# A minibinder against a Micrarchaeota K Homology domain protein

The starting design is a helical minibinder of 64 residues that rests its second and third helices against a K Homology domain-containing protein from unclassified Candidatus Micrarchaeota. All structures and outcomes here are model predictions, and none comes from an experiment.

Target: MELVKIPANRVSSLIGKKGGTKSVLEERLKVKITVSKEGDVEVDGEPLEEFVAKDVVKAVGRGFEPEIALKLVSDRFALKIVNLREFSHSEKEKSRMKGRIIGMDGKAKHIIEQDADCQMAVYGNTVAIIAPLETIEVAVNAVFKIMQGQPHSAVYMYLEKAKKRMKEESLKESLGISL

Starting design: MLEALRQMLEVIYKHARRSEIDAMIRGLAAMTPEVREEVGHEILIAYKAARIANRKAERLRNGQ

Predicted complex (target, then binder):
Amino acid sequence: MELVKIPANRVSSLIGKKGGTKSVLEERLKVKITVSKEGDVEVDGEPLEEFVAKDVVKAVGRGFEPEIALKLVSDRFALKIVNLREFSHSEKEKSRMKGRIIGMDGKAKHIIEQDADCQMAVYGNTVAIIAPLETIEVAVNAVFKIMQGQPHSAVYMYLEKAKKRMKEESLKESLGISL
Amino acid sequence: MLEALRQMLEVIYKHARRSEIDAMIRGLAAMTPEVREEVGHEILIAYKAARIANRKAERLRNGQ
Repeated sequence: MELVKIPANRVSSLIGKKGGTKSVLEERLKVKITVSKEGDVEVDGEPLEEFVAKDVVKAVGRGFEPEIALKLVSDRFALKIVNLREFSHSEKEKSRMKGRIIGMDGKAKHIIEQDADCQMAVYGNTVAIIAPLETIEVAVNAVFKIMQGQPHSAVYMYLEKAKKRMKEESLKESLGISL
Repeated sequence: MLEALRQMLEVIYKHARRSEIDAMIRGLAAMTPEVREEVGHEILIAYKAARIANRKAERLRNGQ
């Protein structure tokens, strides 16, 4: 049995209309989910399923729609949660960091999502990232560079370089070239 | 502590057996919530990575 805390105002997203979302999650995750109005969530099942379910519940709690969070059932995808409090305790600075991560009309977020093949949710004091295992560190690094104050152009160059390296490595593997 | 975690992850990568993953997660119960959360997440990621690597190795052996 594992415990997860989510924001109280995210509980309705986890449960869904007439408990429909919770029922789908329980079936897909192979766990029993018990959730309070305050956001205390209990997941009960086999050990590995409980840890996958914790990630899914955390993702919903950090602003992902349940359908997107369910990608974490696949062994191709991982969750990383970046806590803005590790970079600043100032509400003004955290708001500025979130604004830079999203960018004008969502441009920065979209470019990161496209180039690192990920999905991002900005919620409260966190930036949550769902990505394939091979790209998740690239996505996390891009977010860190923005939070450290690097210009967006430098972050986009980093993403392009990382994407080229991954493409070259994939091609070498399909051709049977040993590394 | 960090070195023990790395050695556990190397075992997971090498074998990728579900029963060993379940046993490692059960072994976390005596740890603080913070340590259990971090180590458990790393075990989960390593397990997922091992499954991907195993499927890739199978495709290469089958001539895909």

On binder helix 2, I25 covers target P47, L48 and F51, while R18 and R26 pair with target E49 and E46. On helix 3, E37 forms salt bridges with target K54 and K58, and R51 and R55 with target D75. Between them, binder K48 hydrogen-bonds to the backbone of target L72, S74 and F77.

Each design is built on and compared with the reference, the best design so far. All substitutions are in the binder.

## E37→R/K48→N

E37→R/K48→N is strongly disfavored by the calculation. No reliable pose emerges, so any explanation rests on the old contacts. Arginine would face the positive charges of target K54 and K58, and asparagine is probably too short to reach the target backbone as lysine does.

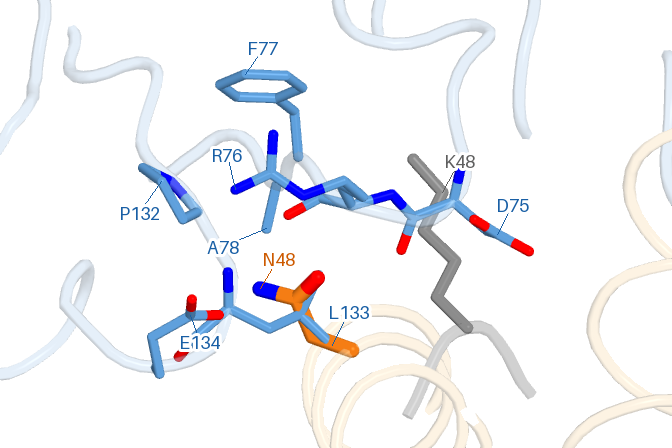
K48→N overlaid on the earlier pose, with the old side chain gray, the new one orange and target residues, including D75, F77 and L133, blue. Here and below, any dashes link polar atoms that lie close in one sampled model; the description keeps to bonds found in a majority of the models.

## D22→E/L44→P/R55→F

D22→E/L44→P/R55→F gives a large predicted loss, and the binder's placement becomes uncertain. In the reference, binder D22 touches target P47 and L48, and binder L44 rests on target V52. Proline probably disrupts helix 3, while phenylalanine cannot keep the salt bridge from binder R55 to target D75.

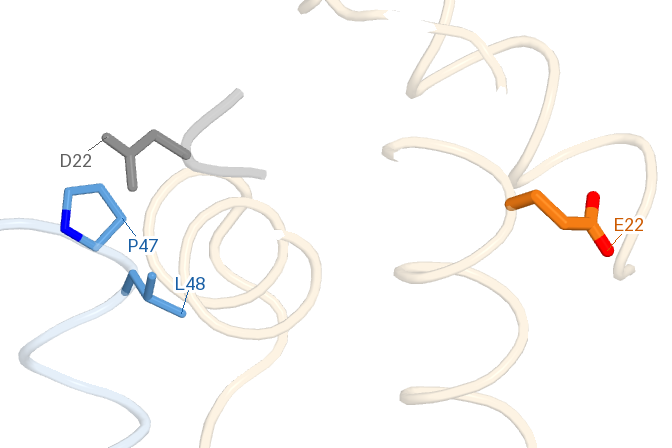
D22→E overlaid on the earlier pose, beside target P47 and L48.

## R18→L/R36→T/E42→W

The calculation heavily disfavors R18→L/R36→T/E42→W and cannot place the binder with confidence. The substitutions remove the arginines that pair with target E49 and E2, and put a bulky ring where binder E42 only grazes target K80. Lost charge pairing or crowding could be responsible.

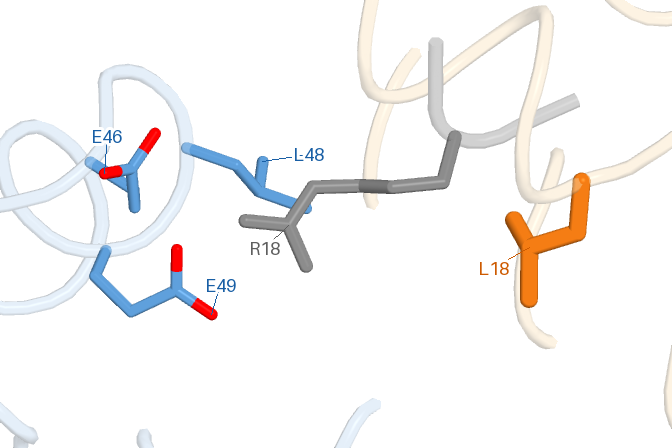
R18→L overlaid on the earlier pose, near target E46, L48 and E49.

## K14→Q/R17→P/E58→R

K14→Q/R17→P/E58→R is a predicted gain and replaces the starting design as the reference. Binder positions 14 and 17 lie in a loop and 58 in helix 3, and none touches the target consistently before or after. Elsewhere, binder L28 now meets target F51. Proline may stiffen the loop, but direct contacts do not explain the result.

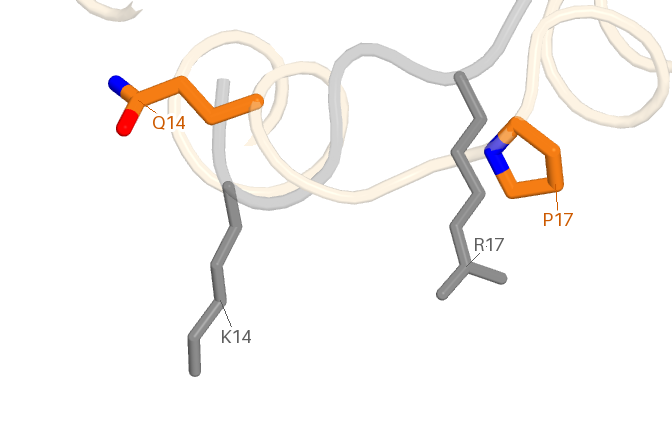
K14→Q and R17→P, with the old binder overlaid on the new pose and no target residue close enough to draw.

## R26→I/L44→I/K48→A

With R26→I/L44→I/K48→A comes a large predicted loss and no dependable pose. Isoleucine at binder position 26 cannot pair with target E46, and alanine cannot supply the lysine's hydrogen bonds to the target backbone. A β-branched side chain at binder position 44 may also fit less well against target V52.

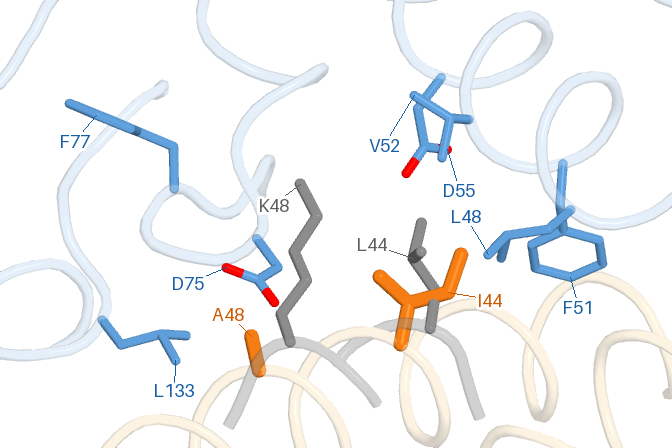
K48→A and L44→I among target residues including F51, V52, D75 and F77.

## I25→L

I25→L is favored by the calculation and is carried forward. This helix 2 position touches target P47, L48 and F51 with either side chain. Leucine may fit the hydrophobic patch better or stabilize the helix, though the unchanged partners leave the cause open.

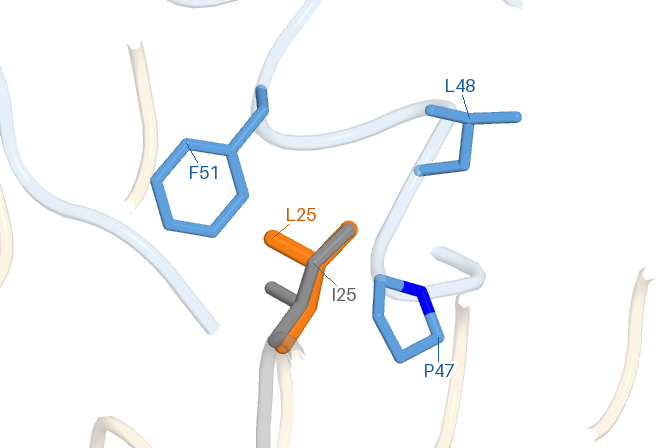
I25→L against target P47, L48 and F51.

## R18→I/K56→T

R18→I/K56→T is a predicted loss. Binder I18 still leans on target L48 but gives up the salt bridge to target E49. Binder K56 only brushes target E134 and E173 in the reference, and threonine makes no lasting contact, so the missing salt bridge seems the likelier cause.

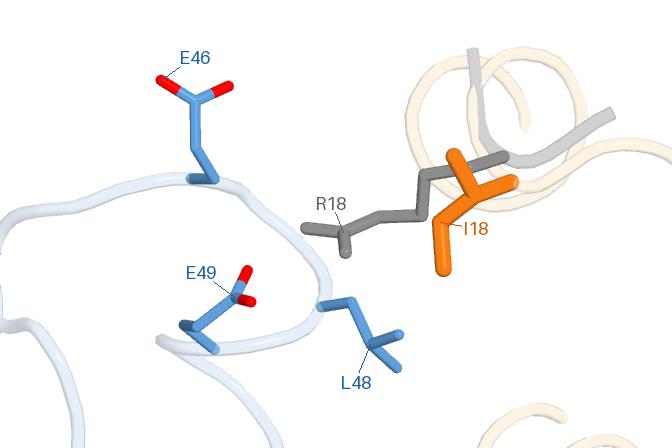
R18→I beside target E46, L48 and E49.

## L25→M/E37→Y/K48→Y

The calculation strongly disfavors L25→M/E37→Y/K48→Y. Binder M25 keeps target P47 and F51 but loses L48. Binder Y37 lies against target K54 and K58 and hydrogen-bonds to target D55, without the former salt bridges. Binder Y48 touches target S74, D75 and L133 but drops the backbone hydrogen bonds. Aromatic packing appears to be a poor exchange for these polar interactions.

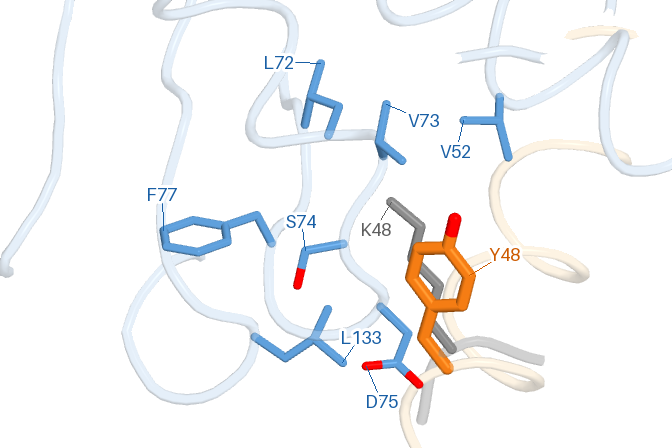
K48→Y among target residues including L72, S74, D75, F77 and L133.

## E37→S/K48→Y

E37→S/K48→Y produces a large predicted loss, with no trustworthy placement of the binder. Serine offers no charge to target K54 and K58, and tyrosine lacks the ammonium group that lysine presents to the target backbone. A small neighbor along helix 3 thus does not rescue the tyrosine.

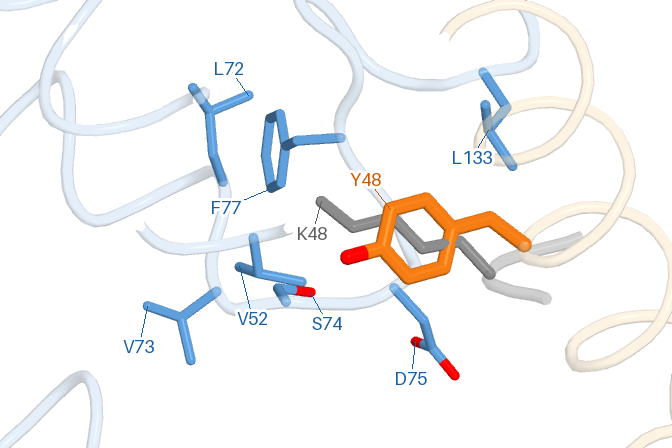
K48→Y with nearby target residues, including L72, V73, S74 and F77.

## E37→L/Y47→F

E37→L/Y47→F is sharply disfavored. Binder F47 keeps the tyrosine's contact with target L48, whereas binder L37 merely rests on target K58, and the salt bridges to target K54 and K58 disappear. Binder K48 also loses touch with target L133. The missing carboxylate is the most plausible cause, although it is not isolated.

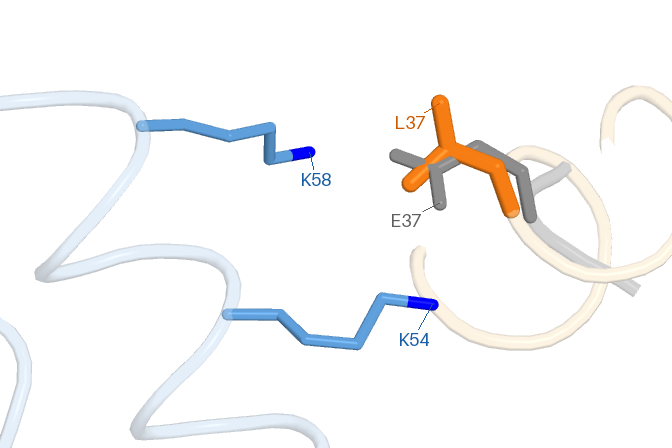
E37→L facing target K54 and K58.

## R18→E/I52→L

For R18→E/I52→L the result is a predicted loss. Binder E18 stays on target L48 but now sets a negative charge beside target E49. In helix 3, L52 keeps target L133 and adds target E134, while binder R59 comes close to target R76. Repulsion between like charges may outweigh the added packing.

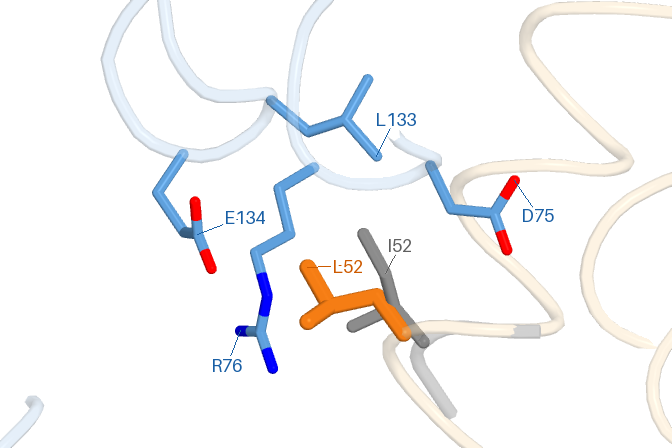
I52→L near target D75, R76, L133 and E134.

## D22→E/R26→E

The calculation favors D22→E/R26→E, which becomes the reference. Beforehand, binder D22 and R26 both touch target P47. The aspartate also hydrogen-bonds to the backbone of target L48 and sits near target E46, the arginine's salt-bridge partner. Neither new glutamate holds a stable contact.

Instead, the pose shifts. Binder R18 leaves target L48 and E49, and binder L25 leaves target P47. The binder's N-terminal region moves in, with M1 reaching target E2 and F51, and E3 reaching target P47. A more acidic helix 2 may be pushed away from target E46 and E49, letting helix 1 cover the hydrophobic patch.

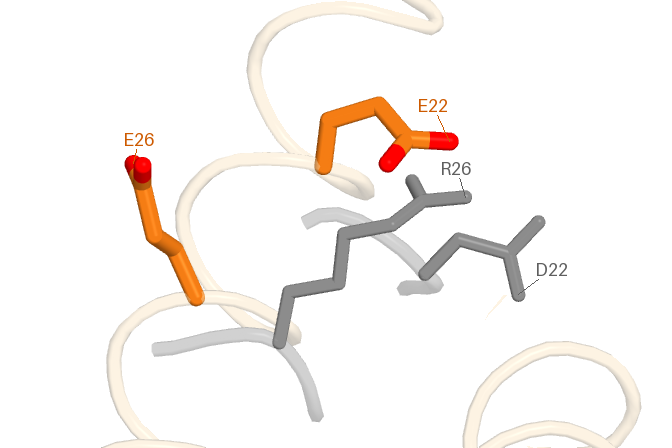
D22→E and R26→E, with the old binder overlaid on the new pose and no target residue near enough to show.

## E3→K/A4→L

E3→K/A4→L, in helix 1, brings a predicted loss. Binder K3 lets go of target P47, while binder L4 adds target L48 to the alanine's contacts with target P47 and F51. Nearby, binder M1, L5 and Q7 lose contacts with target E2, F51 and L48, respectively. The larger leucine may prop its neighbors off the surface.

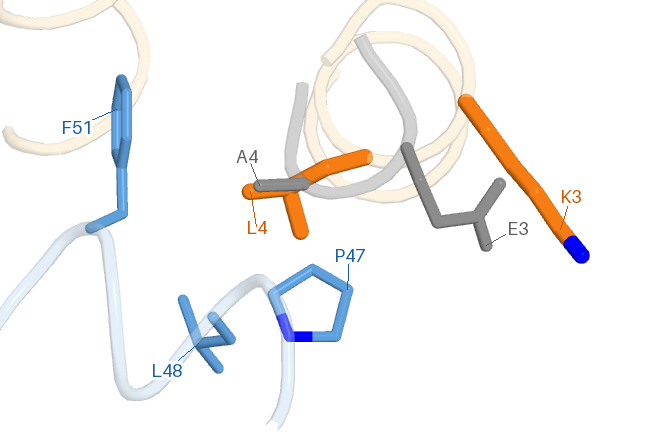
A4→L and E3→K at target P47, L48 and F51.

## E3→W/K48→Y

E3→W/K48→Y is heavily disfavored by the calculation. Binder W3 retains target P47. Binder Y48 lies against target D75 and L133 but forfeits the hydrogen bonds to target L72, S74 and F77, probably the main cost. Binder A4 and Q7 also lose target F51 and L48, so tryptophan may contribute by unsettling helix 1.

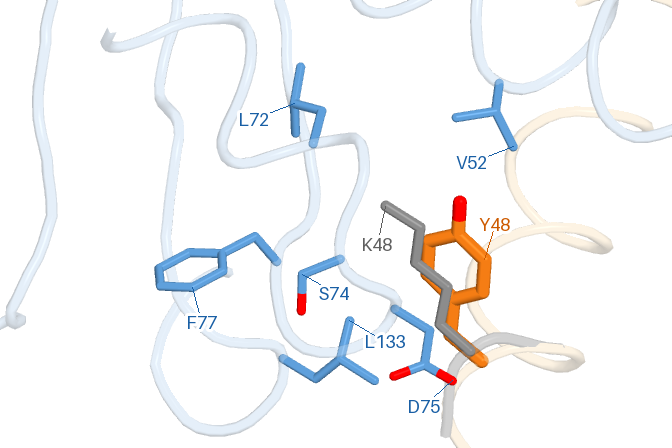
K48→Y beside target V52, L72, S74, D75, F77 and L133.

## E42→R/K48→D/R51→K

E42→R/K48→D/R51→K leads to a large predicted loss and leaves the pose unresolved. In the reference, binder E42 pairs with target K80, which arginine would repel. Aspartate at binder position 48 would face target D75 and backbone carbonyls with no hydrogen bond to donate. Lysine at binder position 51 keeps the charge that pairs with target D75, but has less reach.

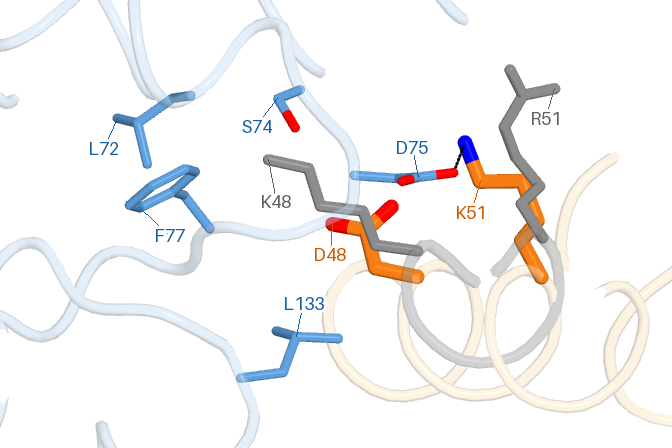
K48→D and R51→K near target L72, S74, D75, F77 and L133.

## R51→F

R51→F alone is strongly disfavored. The ring still touches target D75, but the salt bridge is gone, and binder H41 and I52 lose their packing against target L79 and D75. This suggests that the acidic target loop needs a charged partner here, one that also helps seat helix 3.

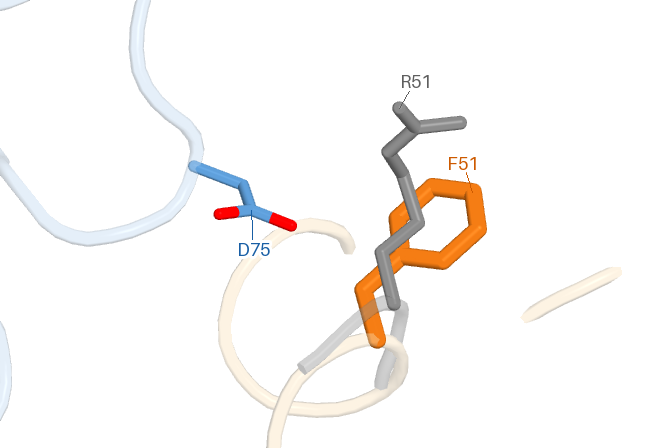
R51→F against target D75.

## K14→Q/R17→P/D22→E/I25→L/R26→E/E58→R

The best design overall is the reference reached with D22→E/R26→E, which also carries K14→Q/R17→P/E58→R and I25→L. It is a large predicted gain over the start, and its interface is modelled with confidence.

Final design: MLEALRQMLEVIYQHAPRSEIEAMLEGLAAMTPEVREEVGHEILIAYKAARIANRKARRLRNGQ

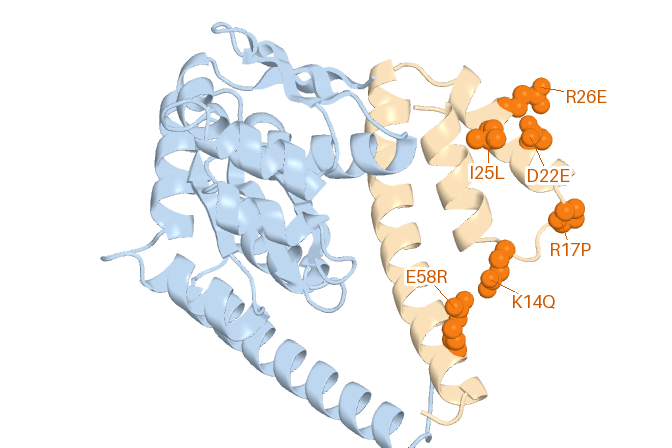
The final complex, with the target pale blue, the binder pale orange and side chains that differ from the start as orange spheres.

## What this target wants from a binder

The predictions favor a helix 3 that matches the target's charges. That means glutamate at binder position 37 for target K54 and K58, lysine at 48 for the backbone of target L72, S74 and F77, and arginine at 51 for target D75. Every design that replaces one of these is a large predicted loss, though only position 51 is tested alone. In support, binder E42, R55 and K56 pair with target K80, D75 and E173, and binder H41 hydrogen-bonds to target D55 and L79. Binder L44, I45 and I52 supply aliphatic packing.

The predictions also favor mostly nonpolar cover for target P47, L48 and F51. In the final pose, binder M1, E3, A4, L5, Q7 and M8 provide it, and position 4 may need to stay small. Helix 2 is favored with leucine at 25 and glutamates at 22 and 26, even though the glutamates make no lasting contact.

The calculations argue against trading the central charges of helix 3 for neutral, aromatic or oppositely charged side chains, and probably against proline within that helix. Extra packing does not appear to repay a lost salt bridge or backbone hydrogen bond there.